Q: The target is a putative iron-only hydrogenase system regulator from Desulfovibrionales.
Target sequence: MKPDTTVRRLGVVGIIVADRQNMARKVNEILSDFGSIIVARTGVPHRERQVAVISVIIDATTNELGALTGRLGMLPQVRVKSLML
Starting minibinder: QSEEEEEFVEAMFDAFNSDDPRRAMLRLARATVRLARKNRPENDELEEAYAEFAEEVEAEEEEEEEEQ

Here is the predicted structure of the unmutated complex.
């Protein structure tokens, strides 16, 4: 059987945003565009390092995850990692 | 800063710095669920989704331990 890329799986996406004034707005716009796959999002400012730390729990196909992380990864001063279960 | 927030921040930086990134991401997933449940405890549908997610994270962690 071929891999079923239409199967939805739970996952986590970790995001560190260094340019809080400019890149946080762009990250929020991207997350809003993917609101349908986001189960929860939470974040904490880390003032010592001047970053925002954001984590998103997703329920998505691998293609949807790839689209999300691809969009985020194009942003300067934004780091992204993900794990699909 | 709460205990859940401290764990969350620590797990996030560990995920980007660890030499075992899959395990670090599972730790982050667990910390995320704990913090999110603390902030939004009253939503039954969200609580069910968090419980399912936490169970899947625990299962993945157990599989990694057995493979070592």

A: Every structure and binding effect described here is predicted, not measured.

Q: Does M25W/L46M make the starting design a weaker binder?

A: Yes, it is predicted to be weaker. Tryptophan keeps M25's contacts and adds target V13 and G14, while M46 reaches target A40. Binder L28 loses target V12, so the bulkier ring may disturb neighboring packing.

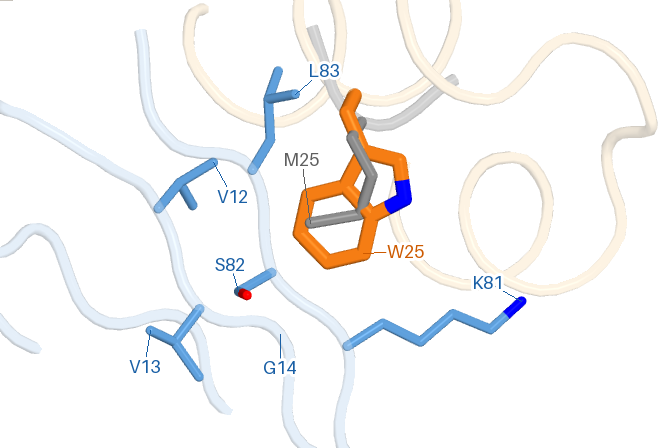
M25W beside target V12, V13, G14 and K81 to L83, with the old side chain gray, the new one orange and target residues blue. In every panel, a dashed line is a polar contact in that particular model; the discussion ignores those that don't recur across predictions.

Q: Would ordering F16P/L26I give me a better binder?

A: No, a far worse one is expected. F16 lies against target G14, I16 and R79 to K81, whereas proline only grazes K81 and may distort the first helix. Position 26 keeps target L83, making proline the likelier cause.

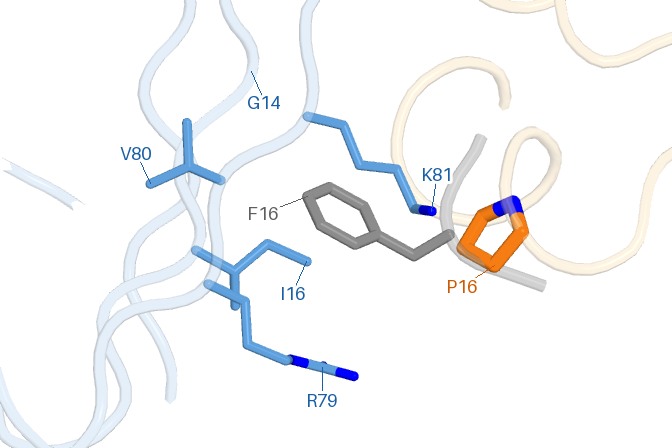
F16P with target G14, I16 and R79 to K81.

Q: Does T32F/N39R/E60A give better affinity?

A: Yes, predicted affinity is better, and this becomes the working design. In the second helix, F32 gives up threonine's hydrogen bond to target S55 but spreads across A40 to T42 and S55 to I57, a strand surface that seems to suit a flat ring. R39 hydrogen-bonds to target T42 and the G43 backbone, while position 60 remains marginal. Both new interactions may contribute.

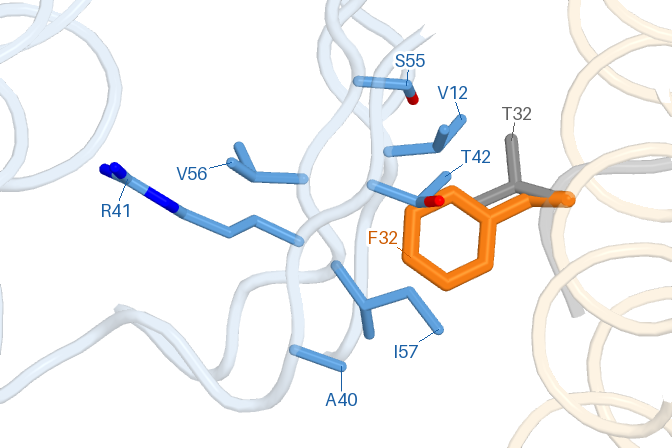
T32F with target A40 to T42 and S55 to I57.

Q: Is the F16M/E52K/V57R variant going to bind worse?

A: Yes, worse in the model. M16 retains the ring's contacts, adding target I15 and a backbone hydrogen bond to R79. K52 still meets target L10, but R57 makes no lasting contact, and binder Y50 loses target A40 and I57. The cause cannot be assigned to one substitution.

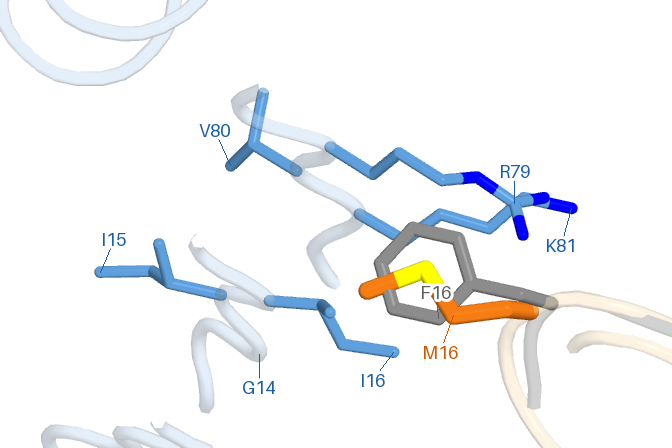
F16M with target G14 to I16 and R79 to K81.

Q: Does M25L/E56R improve affinity?

A: Yes, computed affinity improves, so both substitutions are carried forward. L25 keeps target K81 to L83 and releases V12, which binder L28 picks up. In the third helix, R56 moves from target L10 to L85 and hydrogen-bonds to its backbone, something glutamate's charged tip cannot do as a donor. Either substitution could supply the gain.

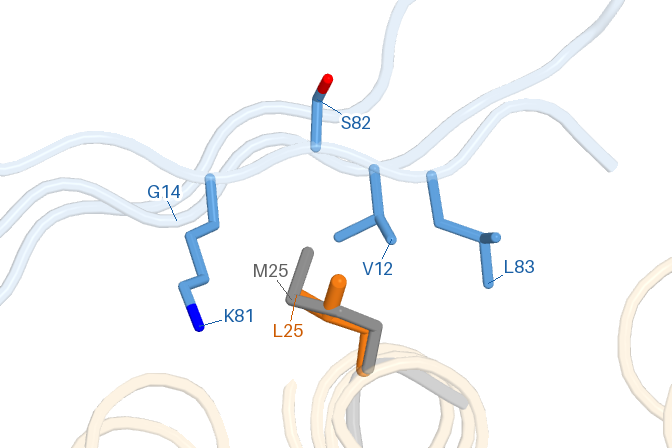
M25L with target V12, G14 and K81 to L83.

Q: Does A29F/F32W/F53L weaken binding?

A: Yes, the predicted loss is large. F29 loses alanine's contact with target V12, W32 loses target R41, S55 and V56, and L53 loses target I57. Binder L25 and L28 also shed contacts, suggesting that the larger rings crowd the second helix out of place.

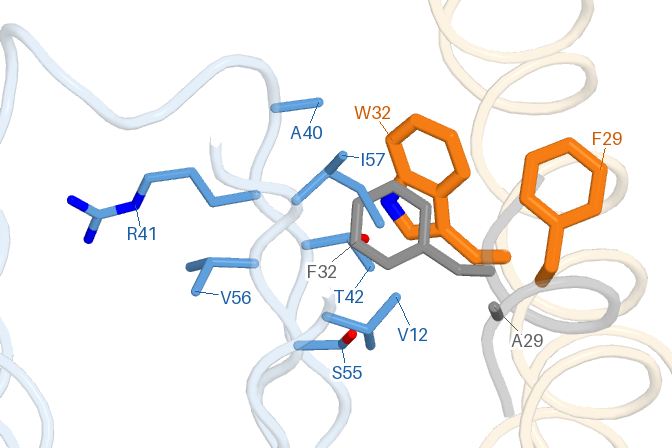
F32W and A29F with target V12, A40 to T42 and S55 to I57.

Q: Would P21E/A51L be a better binder to order?

A: No, it is predicted to be worse. E21 forms a salt bridge with target K81, which proline only brushes, and position 51 stays clear of the target. The contacts do not explain the decline.

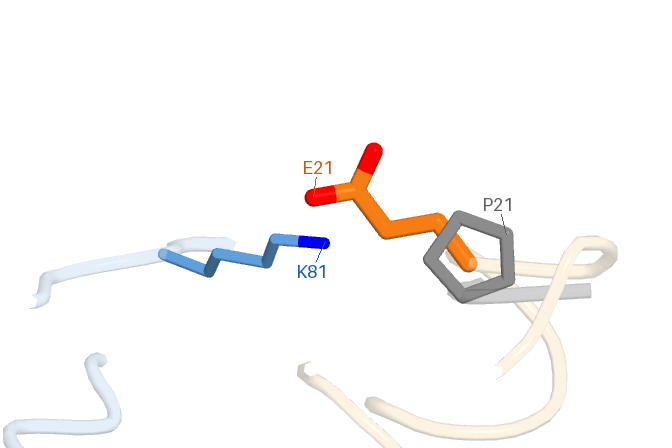
P21E beside target K81.

Q: Does F13L/F16D/L28I offer better affinity than the working design?

A: No, much poorer modelled affinity. L13 loses target I16, and I28 scarcely reaches target V12. D16 forms a salt bridge with target R79 but abandons G14, V80 and K81. The charge pair apparently cannot make up for the combined loss of nonpolar packing.

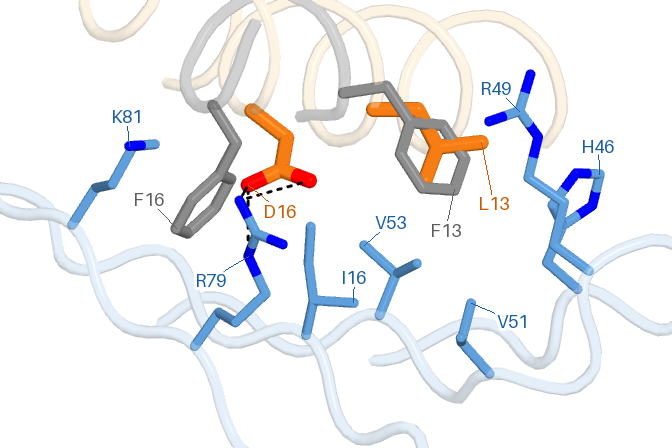
F16D and F13L with target I16, H46, R49, R79 and K81.

Q: Will L26I/F32Y/F53L bind worse?

A: Yes, far worse by prediction. I26 keeps target L83, and Y32 hydrogen-bonds to the target backbone at A40 and R41 but loses V56. L53 leaves target L85, and binder Y50 leaves target I57. Burying a hydroxyl may be costly, though the smaller residue at 53 could also be responsible.

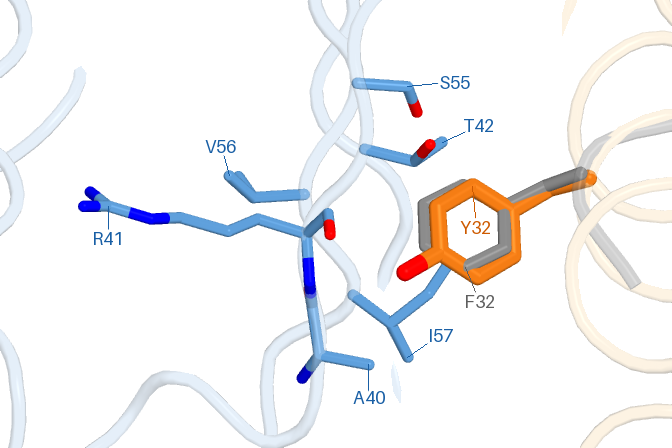
F32Y with target A40 to T42 and S55 to I57.

Q: Could you tell me whether V9T/P21E improves affinity?

A: Predicted affinity holds steady, so the working design stays. Threonine, shaped much like valine, keeps target V44 and H46 and adds V53. E21 again pairs with target K81 without evident benefit.

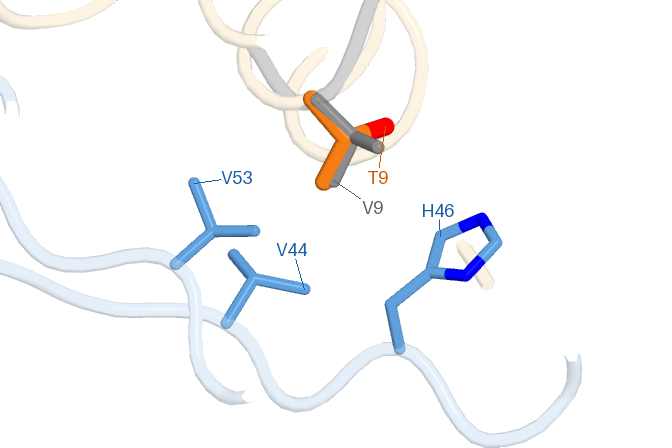
V9T with target V44, H46 and V53.

Q: Does M12V/L35S make this a weaker binder?

A: Yes, a much weaker one is expected. V12 in the binder keeps target I16 and V53 but falls short of G14 and S55. S35 loses leucine's light touch on target T42 and V44, and binder R39 loses its hydrogen bonds to the target. L35 may help hold that region in position.

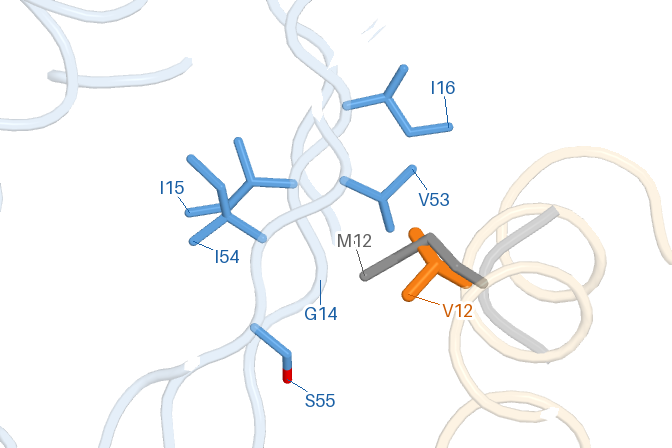
M12V with target G14, I16, V53 and S55.

Q: Would I get a better binder by ordering L28S/F53V?

A: No, a worse one in the model. S28 loses target V12, and the valine at 53 keeps target I57 but not L10 or L85. Both substitutions remove nonpolar bulk, probably leaving this hydrophobic patch less well covered.

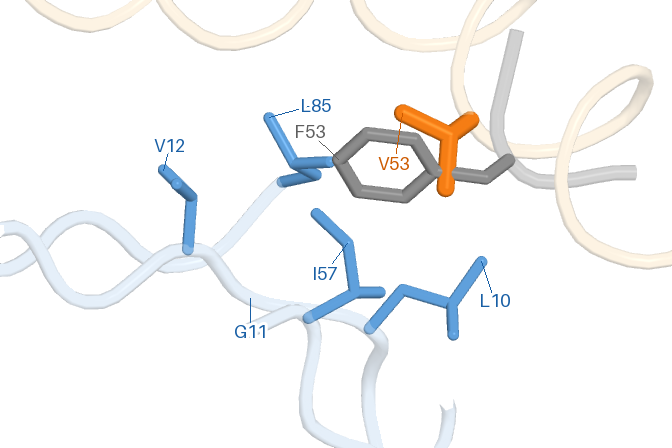
F53V with target L10 to V12, I57 and L85.

Q: Does Q1W/F32E give better affinity?

A: No, computed affinity is far poorer. W1, at the binder's tip, gains packing against target V44 and H46. E32 hydrogen-bonds to target T42 and S55 but loses A40, R41 and V56. Burying a charge where the ring sat is a likely penalty.

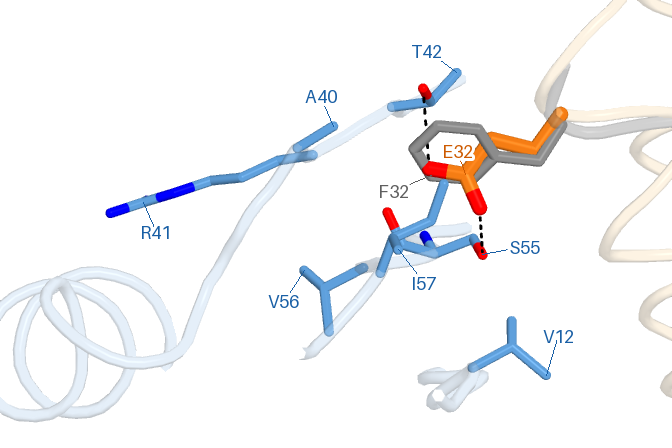
F32E with target A40 to T42 and S55 to I57.

Q: Is F8M/A15R/F53K going to bind worse?

A: Yes, it is predicted to be far worse, with no reliable binding arrangement to inspect. Beforehand, F8 covers target T42, V44, V53 and S55, A15 makes a backbone hydrogen bond to target K81, and F53 covers target L10, I57 and L85. Removing rings from both patches while adding charges may be too disruptive.

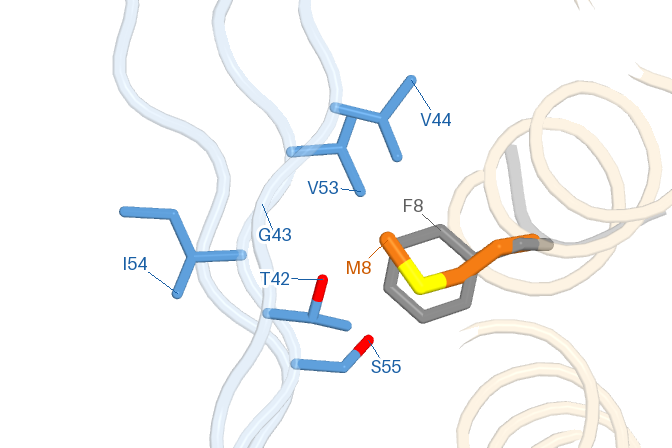
F8M with target T42 to V44 and V53 to S55.

Q: Does M12V/Y50M improve affinity?

A: Yes, predicted affinity improves, and this is the new working design. Position 12 again keeps target I16 and V53, while M50 only skims target A40 and I57, where tyrosine rests. Binder V9 gains target V53 and R56 gains target L10, perhaps through better seating, though the contacts give no clear explanation. Valine at 12 is evidently acceptable, which points toward L35S in the earlier pairing.

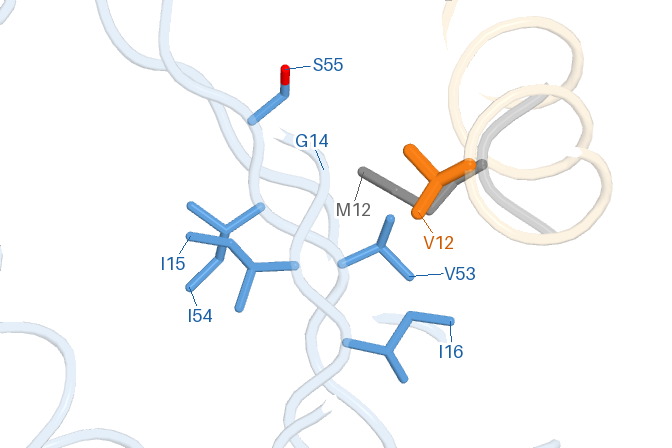
M12V beside target G14 to I16 and V53 to S55.

Q: Does P21E/E62D weaken binding?

A: No, modelled binding is about the same, and neither is kept. The salt bridge to target K81 returns as binder A15 loses its hydrogen bond to that residue, a possible trade-off. Position 62 stays off the target. P21E being neutral in two pairings suggests that A51L accounts for its earlier decline.

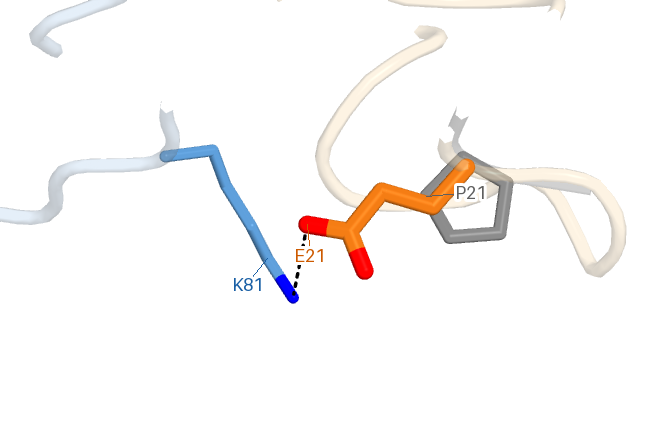
P21E next to target K81.

Q: Would ordering N17E/E64K give me a better binder?

A: No, an equivalent one is expected, so the working design stands. E17 forms a salt bridge with target R49 where asparagine has no lasting contact, and position 64 remains clear of the target. Water may blunt the value of a charge pair at the interface edge.

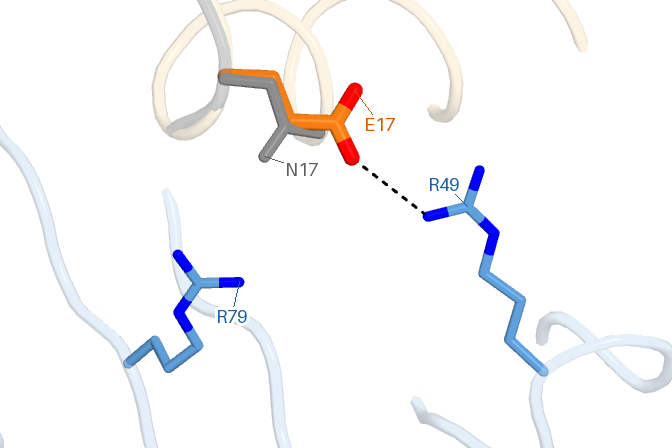
N17E with target R49 and R79.

Q: Which design is best overall?

A: The one carrying M12V/M25L/T32F/N39R/Y50M/E56R/E60A, predicted to bind far better than the start, with a confidently modelled interface.
Final sequence: QSEEEEEFVEAVFDAFNSDDPRRALLRLARAFVRLARKRRPENDELEEAMAEFAERVEAAEEEEEEEQ

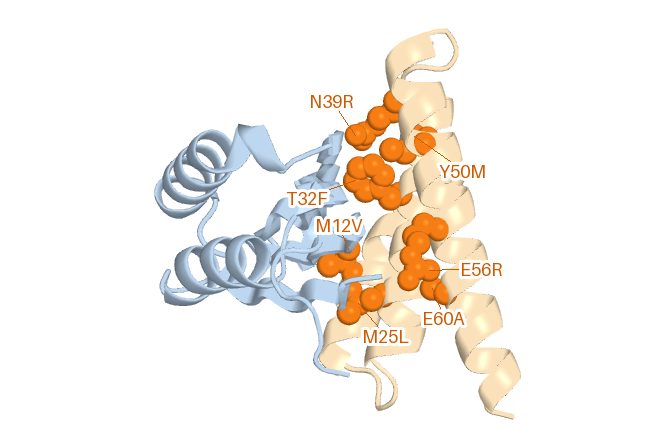
The final complex, with the target pale blue, the binder pale orange and side chains that differ from the start as orange spheres.

Q: What does this target want from a binder?

A: The predictions favor broad nonpolar coverage of its strands, though the substitutions come in groups and individual roles remain inferences. Phenylalanines carry much of the interface: binder F8 near target V44 and V53, F13 and F16 around target I16, F32 across target A40 to T42 and S55 to I57, and F53 against target L10, I57 and L85.

Around those rings, the favored binder has modest nonpolar side chains: V9 and V12 toward target V53, L25 and L26 toward target L83, and L28 and A29 toward target V12, with leucine retained at 35. Arginines at binder 39 and 56 donate hydrogen bonds to the target backbone.

The predictions disfavor bulky rings at binder 25 or 29, proline at 16, serine at 28 or 35, and trading the phenylalanines for smaller, larger or more polar residues. Added salt bridges to target K81 or R49 bring no evident gain in predicted affinity.